# Fitting a minibinder to the helices of a sigma24 factor

The surface this binder covers is a mostly helical patch of an RNA polymerase sigma24 factor from Actinomycetes. It mixes leucines and aromatic rings with charged side chains.

Target sequence: MTPEQSYREYVGGNLDRLRRTAFLLCGDWHTADDLVSTVLVKLYRHWKRANGVEHLDAYVRRMLMRAWLDERRRPWRRETATAALPEPVATPGPDADRRLAVLSLLAELPPRRRAVLVLRYFCDLSVEETAEAMGCSEGTVKSQTARALDSLRADLSEGEALWI

Starting minibinder: MKKFSELTKEEKEEIRLYGGGKGYILLMIFDYLAETDEKLSEEEVKEYLKYLEKYKDFFTEEQLEEMKEILEKKRK

This is the structural model for those sequences.
């Protein structure tokens, strides 16, 4: 099997999951698909190395988190010189189905707390795996999880809300 | 019947899609409580019991019983 074929097979088997994870982080499909496109280009460029790692899904998740967090760490650098945006990838299911109430709740969280919840509970990563993906300590993951869940707990006491 | 602690990733995803955000908030909280040594005040236990009753349709009776057992273990 050629490197190009193995890349296409990996992407074909994992694109939907990657897009959903990005969507939970970004809150909208346009931003999420831009993020995914960035990751896929980077993954293609490094495919021989990536395809040789023990845990390819973890490697790709680290790439996604790094791209997400780096974008959030640069407000002080002024991000005005974007040469071109990647075209959105149109795939089966482009309507994103529906706005999940979870998405609204995650959007209320600061980026690092949102990322911790997405990795821990939507990707089912351990504390250690989450720390590695985010480039922080396990203690930071634990404290950010507790704070994120405290914020979400307030929404449990509200009356029944519409799903959108 | 499957207990809360036996839910797979796919089954948790189904609860998230079916029950909306409220059901998944409870999943995340109870996964967190099961993993940590954090203790709960009597007021917090009462609040969680109220939420389990309010959102019970997202879970089986066995799952609700396990979640209640987790609360008892966490009571101060």
């Amino acid at each position: 099997m050629t490197p190009e074929q193995s890349y296409r097979e990996y992407v074909g088997g994992n694109l939907d999951r990657l897009r959903r994870t990005a969507f939970l982080l970004c809150g909208d499909w346009h931003t999420a698909d831009d993020l995914v496109s960035t990751v896929l280009v980077k993954l293609y460029r490094h495919w021989k190395r990536a395809n040789g790692v023990e845990h390819l899904d973890a490697y790709v998740r680290r790439m996604l988190m790094r791209a997400w967090l780096d974008e959030r760490r640069r407000p002080w650098r002024r991000e005005t010189a974007t040469a071109a945006l990647p075209e959105p990838v149109a795939t089966p299911g482009p309507d994103a189905d529906r706005r999940l109430a979870v998405l609204s709740l995650l959007a209320e969280l600061p980026p690092r707390r949102r990322a911790v919840l997405v990795l821990r509970y939507f990707c089912d990563l351990s504390v250690e795996e989450t720390a590695e993906a985010m480039g922080c300590s396990e203690g930071t993951v634990k404290s950010q999880t507790a704070r994120a869940l405290d914020s979400l707990r307030a929404d449990l006491s509200e009356g029944e809300a519409l799903w959108i | 019947m499957k207990k809360f602690s036996e839910l797979t990733k796919e089954e948790k995803e189904e609860i998230r899609l079916y029950g909306g955000g409220k059901g998944y908030i409870l999943l995340m909280i109870f996964d967190y409580l099961a993993e940590t040594d954090e203790k709960l005040s009597e007021e917090e236990v009462k609040e969680y019991l109220k939420y389990l009753e309010k959102y019970k349709d997202f879970f089986t009776e066995e799952q609700l019983e396990e979640m209640k057992e987790i609360l008892e273990k966490k009571r101060k």

The binder has 76 residues, so any higher residue number belongs to the target. All structures and binding outcomes here are computed, with nothing measured in the lab. Each variant is compared with the parent, the best design up to that point.

## The aromatic side chains

Tyr51, on binder helix 3, rests against target Leu156 and Ser157. Is Y51E a predicted upgrade over the parent?

Result: No, it's a downgrade, with no reliable pose. Glutamate probably makes a poor cover for a greasy leucine.

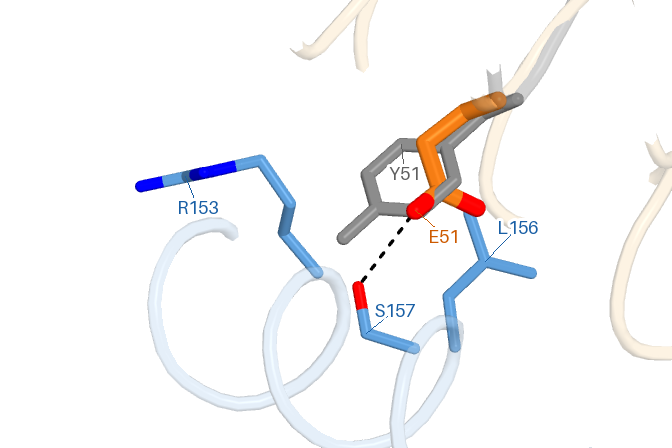
Y51E near target Arg153, Leu156 and Ser157, with the old side chain gray, the new one orange and target residues blue. Each close-up shows one of several predicted models, with close polar atoms joined by dashes; the text counts only contacts that most of the models share.

Tyr32, on binder helix 2, lies on target Thr145, Ala146 and Leu149. Is it correct to say that Y32F outperforms the parent in predicted binding?

Result: Correct, and it becomes the parent. Phe32 keeps those neighbors and adds Lys142, while binder Lys54 gains a hydrogen bond to the Leu156 backbone. This largely nonpolar spot seems to suit a ring without a hydroxyl.

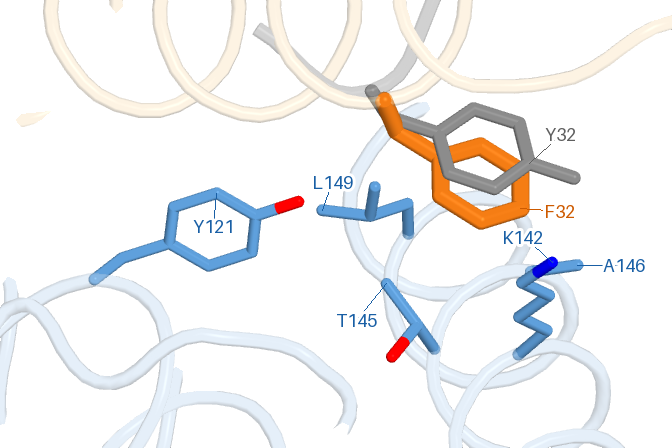
Y32F beside target Lys142, Thr145, Ala146 and Leu149.

Besides Phe32, the binder uses Arg16 against target Val102 and Phe122, Gly20 at the edge of Ala101, and Tyr55 against Leu156. If we introduced R16W+G20W+F32E+Y55H, should we expect improvement?

Result: No, expect a steep decline and an uncertain pose. A charge on the nonpolar patch under Phe32 is one suspect among several.

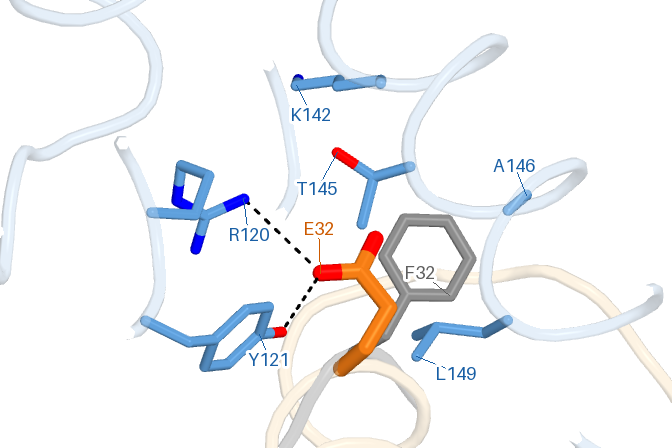
F32E among target Tyr121, Lys142, Thr145, Ala146 and Leu149.

## Along helix 2 and its neighbors

Binder Tyr18 grazes target Arg98, and Glu35 forms a salt bridge with Arg120. What does Y18W+E35Q do to predicted binding?

Result: It impairs it. Trp18 finds no lasting partner, and Gln35 offers Arg120 a hydrogen bond in place of the salt bridge. Losing the charge pair may contribute.

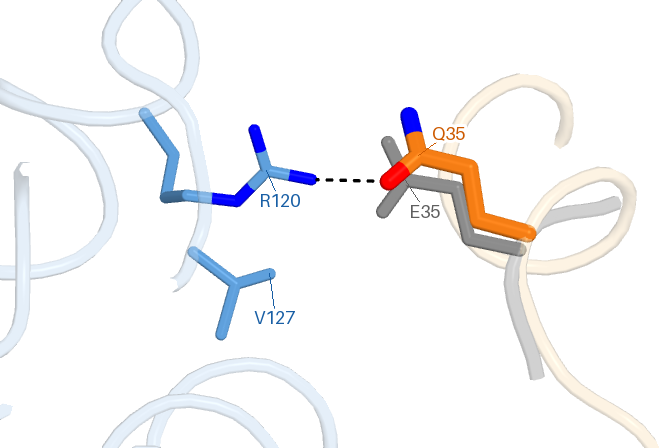
E35Q beside target Arg120 and Val127.

Binder Ile29 leans on target Leu149, while Glu47 only brushes Arg153. Does predicted binding get worse or better with I29N+E47M?

Result: Much worse, most likely, and the binder cannot be placed with confidence. Asparagine may cover Leu149 poorly, and methionine removes a negative charge near an arginine.

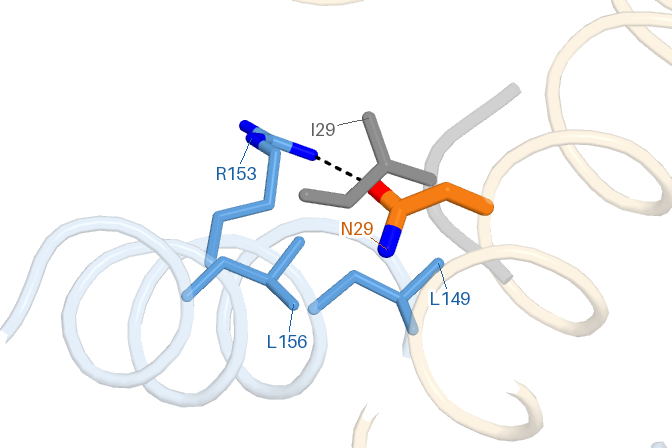
I29N near target Leu149, Arg153 and Leu156.

Binder Glu35 pairs with target Arg120. Is E35D alone a predicted upgrade?

Result: No, it's a downgrade. The shorter Asp35 still makes the salt bridge, so the contacts do not explain the drop.

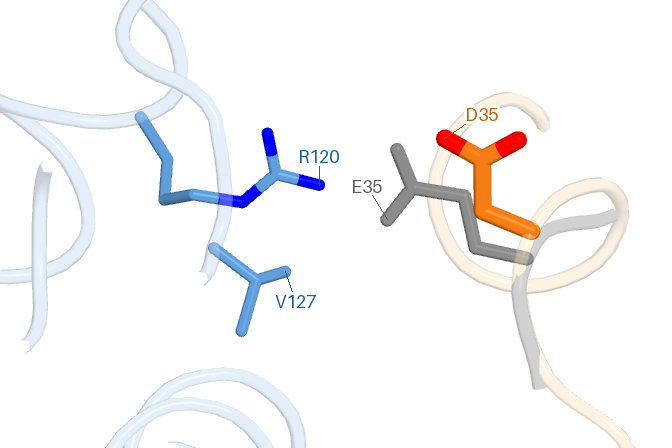
E35D beside target Arg120 and Val127.

Away from the Glu35 salt bridge, binder Tyr51, Lys54 and Tyr55 gather around target Leu156, with Lys54 also pairing with Glu160. Is it correct that E35D+Y51R+K54E+Y55M outperforms the parent in the predictions?

Result: Incorrect; it falls far behind, with no dependable pose. Removing both rings and putting an acid near Glu160 could each hurt.

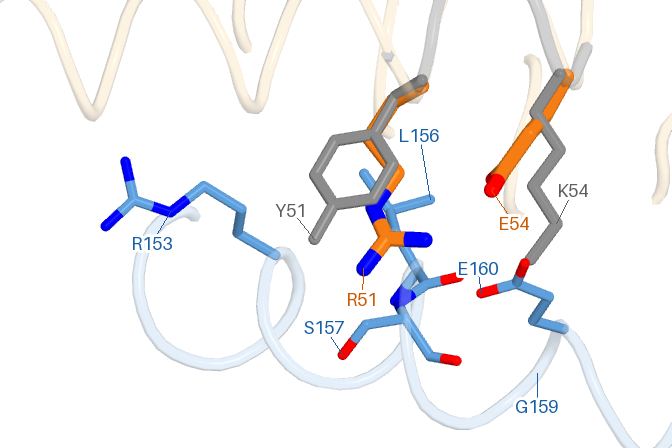
Y51R and K54E near target Leu156, Ser157 and Glu160, with the variant laid onto the earlier design's pose.

Binder Leu17 touches target Arg98 and hydrogen-bonds to it through its own backbone, while Phe32 covers the patch around Leu149. Should we expect L17F+F32L to improve binding?

Result: No, expect a large decline and an unresolved pose. Leucine may not replace a broad, flat ring, though L17F could also be responsible.

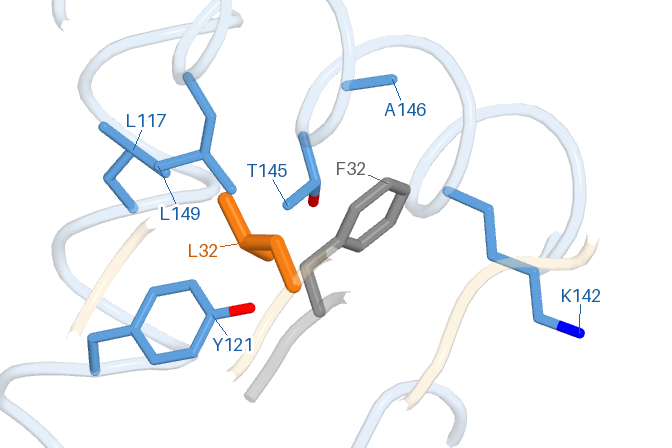
F32L near target Lys142, Thr145, Ala146 and Leu149, overlaid on the earlier design's pose.

## Around target Arg153 and Leu156

Binder Tyr48 lies against target Arg153 and hydrogen-bonds to it. What does Y48I do to predicted binding?

Result: It impairs it severely, leaving no convincing pose. Isoleucine lacks both the hydroxyl and the flat face that probably suit this arginine.

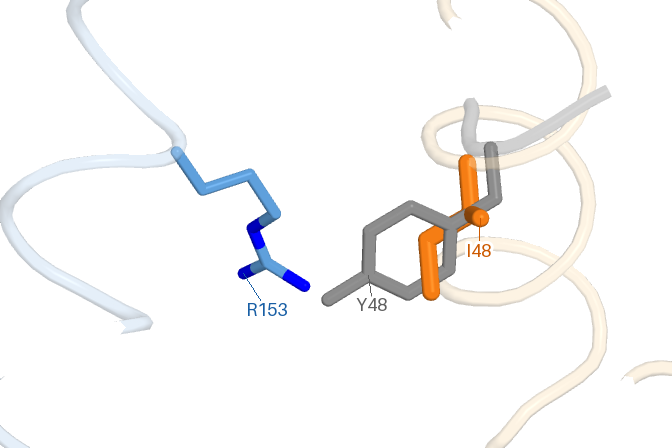
Y48I beside target Arg153, overlaid on the earlier design's pose.

Binder Tyr18 sits at the fringe of target Arg98, and Ile29 rests on Leu149. Does predicted binding get worse or better with Y18K+I29R?

Result: Much better, most likely, and this is the new parent. Lys18 has no steady partner, while Arg29 still lies on Leu149. Binder Glu47 gains a salt bridge to Arg153 and Tyr24 meets Val102, although Tyr24, Tyr48 and Lys54 lose hydrogen bonds. Arginine may suit the spot by laying its carbon stem on the leucine with its charge near Asp150, but neither mutation is tested alone.

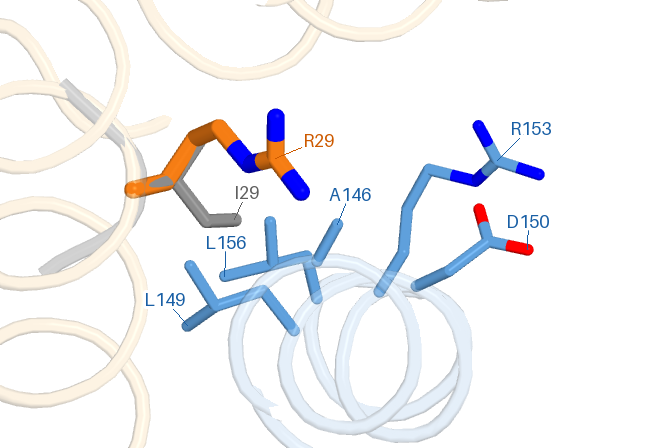
I29R near target Leu149, Asp150 and Arg153.

Binder Glu13, Ala34 and Lys46 make no lasting contact with the target, whereas Glu35 pairs with Arg120. Is E13D+A34L+E35D+K46E a predicted upgrade?

Result: Yes, it's an upgrade, and all four mutations carry forward. Asp35 keeps the salt bridge, Asp13 grazes Arg98, and Leu34 and Glu46 remain unengaged. Binder Lys54 gains a hydrogen bond to the Ser157 backbone. Since E35D alone was unfavorable earlier, the gain probably depends on the other mutations or the changed parent.

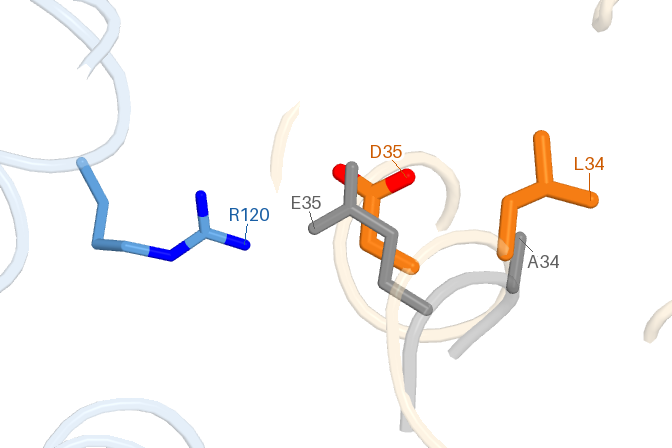
E35D and A34L near target Arg120.

Binder Tyr51 now spans target Arg153, Leu156 and Ser157. Is it correct that Y51L outperforms the parent in predicted binding?

Result: Incorrect; it underperforms. Leu51 retains Arg153 and Leu156 but misses Ser157, and binder Lys54 loses its hydrogen bond there, though Glu47 gains one. Greasiness alone apparently cannot replace tyrosine's reach.

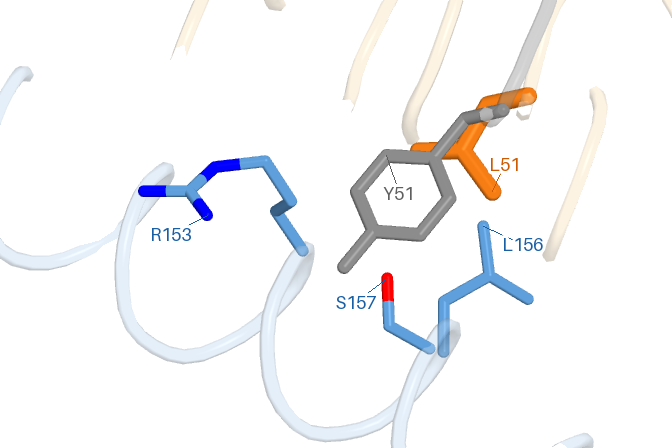
Y51L beside target Arg153, Leu156 and Ser157.

Binder Leu26 touches target Leu156, and Phe32 sits on the stretch from Lys142 to Leu149. If we introduced L26I+F32Y, should we expect improvement?

Result: No, expect a sharp decline, with the pose in doubt. Restoring the hydroxyl reverses an earlier gain, and isoleucine's branching may add a penalty.

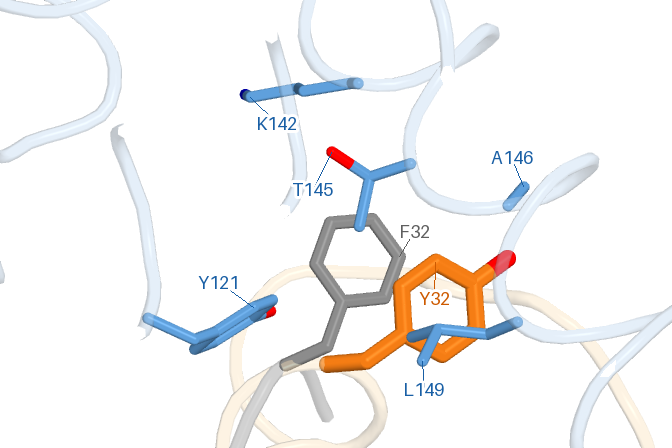
F32Y beside target Lys142, Thr145, Ala146 and Leu149.

Binder Glu6 and Arg16 have no steady target partners in this parent. Tyr51 covers the Leu156 area, and Lys54 hydrogen-bonds to the backbone of Ser157 and Glu158. What does E6K+R16K+Y51L+K54E do to predicted binding?

Result: It impairs it greatly. Lys6 stays free, Lys16 brushes Tyr121, Leu51 holds only Leu156, and Glu54 disengages. Binder Leu26 and Tyr48 also leave Leu156. Y51L already hurts alone, and reversing the charge at 54 plausibly compounds it.

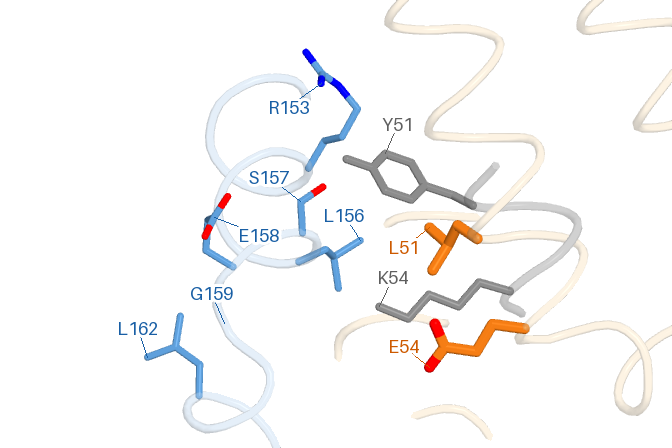
K54E and Y51L near target Leu156, Ser157 and Glu158.

## The charged rim and the central contacts

Lys9, on binder helix 1, forms a salt bridge with target Asp124. Does predicted binding get worse or better with K9Y?

Result: Much worse, most likely. Tyr9 lies against Phe122 and Asp124 and hydrogen-bonds to the Phe122 backbone, while binder Lys54 loses its bond to Ser157. The new contacts apparently cannot compensate for the lost charge pair.

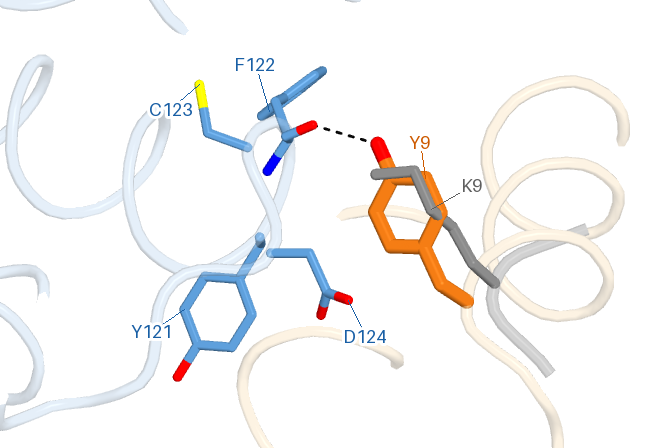
K9Y near target Phe122 and Asp124, with the old binder laid onto the new pose.

Binder Arg29 covers target Leu149 and now pairs with Asp150, while Glu47 pairs with Arg153. Is R29V+E47Y a predicted upgrade?

Result: No, it's a major downgrade, without a credible pose. Both charge pairs become impossible, a likely cause.

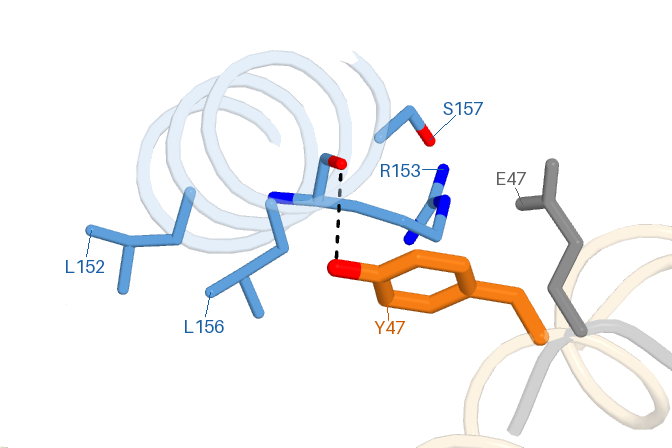
E47Y near target Arg153, Leu156 and Ser157.

Binder Leu17 skims target Pro94 and Arg98, Asp31 skims Tyr121, Asp35 pairs with Arg120, and Tyr51 covers Leu156. Is it correct that L17F+D31A+D35Q+Y51F outperforms the parent in the predictions?

Result: Incorrect; it does far worse, and its placement is uncertain. Neutralizing position 35 may matter, but the effects cannot be separated.

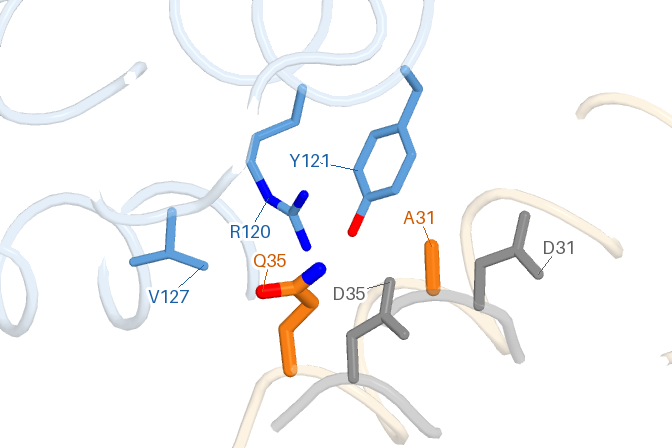
D35Q and D31A near target Arg120 and Tyr121, overlaid on the earlier design's pose.

Binder Met28 nestles among target Leu117, Tyr121 and Leu149. Leu17 is peripheral, Arg29 pairs with Asp150, and Tyr51 rests on Leu156. Should we expect L17I+M28I+R29V+Y51F to improve binding?

Result: No, expect a large decline and no settled pose. Short, branched side chains may lack the reach of methionine and arginine, though the other mutations could contribute.

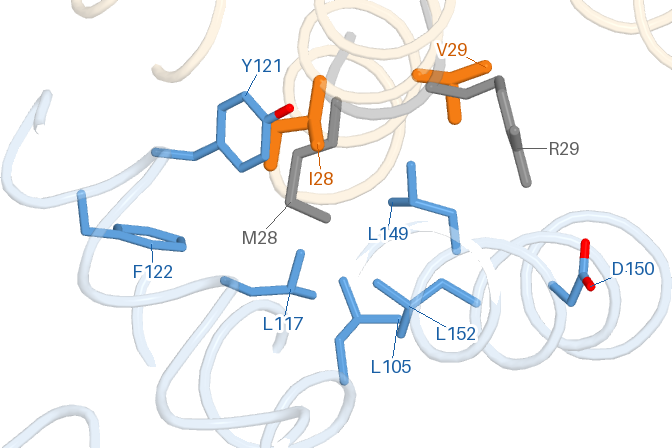
M28I and R29V near target Leu117, Tyr121, Leu149 and Asp150.

Binder Ile25 fits against target Leu105, Leu152, Asp155 and Leu156. What does I25L do to predicted binding?

Result: It impairs it. Leu25 keeps the leucines but loses Asp155, suggesting that shape matters even between isomers.

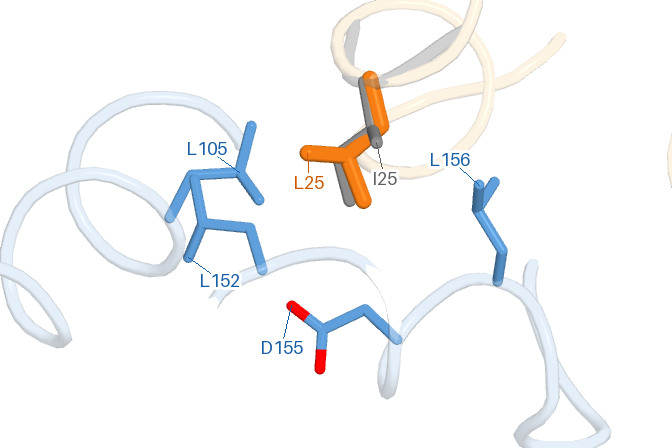
I25L among target Leu105, Leu152, Asp155 and Leu156.

## What this surface wants

The best design carries E13D+Y18K+I29R+Y32F+A34L+E35D+K46E. Its modelled interface is confident, and its predicted binding is far better than the start's.

Final sequence: MKKFSELTKEEKDEIRLKGGGKGYILLMRFDFLLDTDEKLSEEEVEEYLKYLEKYKDFFTEEQLEEMKEILEKKRK

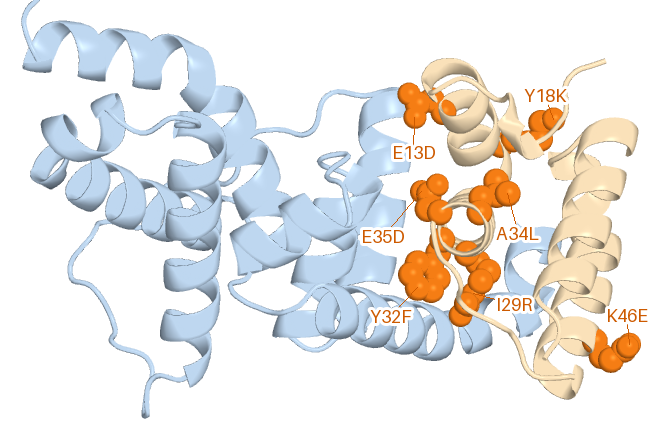
The final complex, with the target pale blue, the binder pale orange and side chains that differ from the start as orange spheres.

The predictions favor a nonpolar center on binder helix 2. Isoleucine at 25 fits the target's leucines, and phenylalanine beats tyrosine at 32, over Thr145, Ala146 and Leu149. Binder Tyr24, Leu26 and Met28 complete this face, though none is tested alone.

On helix 3, they favor tyrosines at 48 and 51 against target Arg153 and Leu156, with Lys54 and Tyr55 bonding to the nearby target backbone. Around the rim they favor complementary charges: binder Lys9 for target Asp124, Arg29 for Asp150, an acid at 35 for Arg120, and Glu47 for Arg153. Of these pairings, only that of Lys9 is removed by a lone mutation.

They argue against trading the interface rings for aliphatic or charged side chains, giving up salt bridges for extra packing, and assuming that similar residues are interchangeable.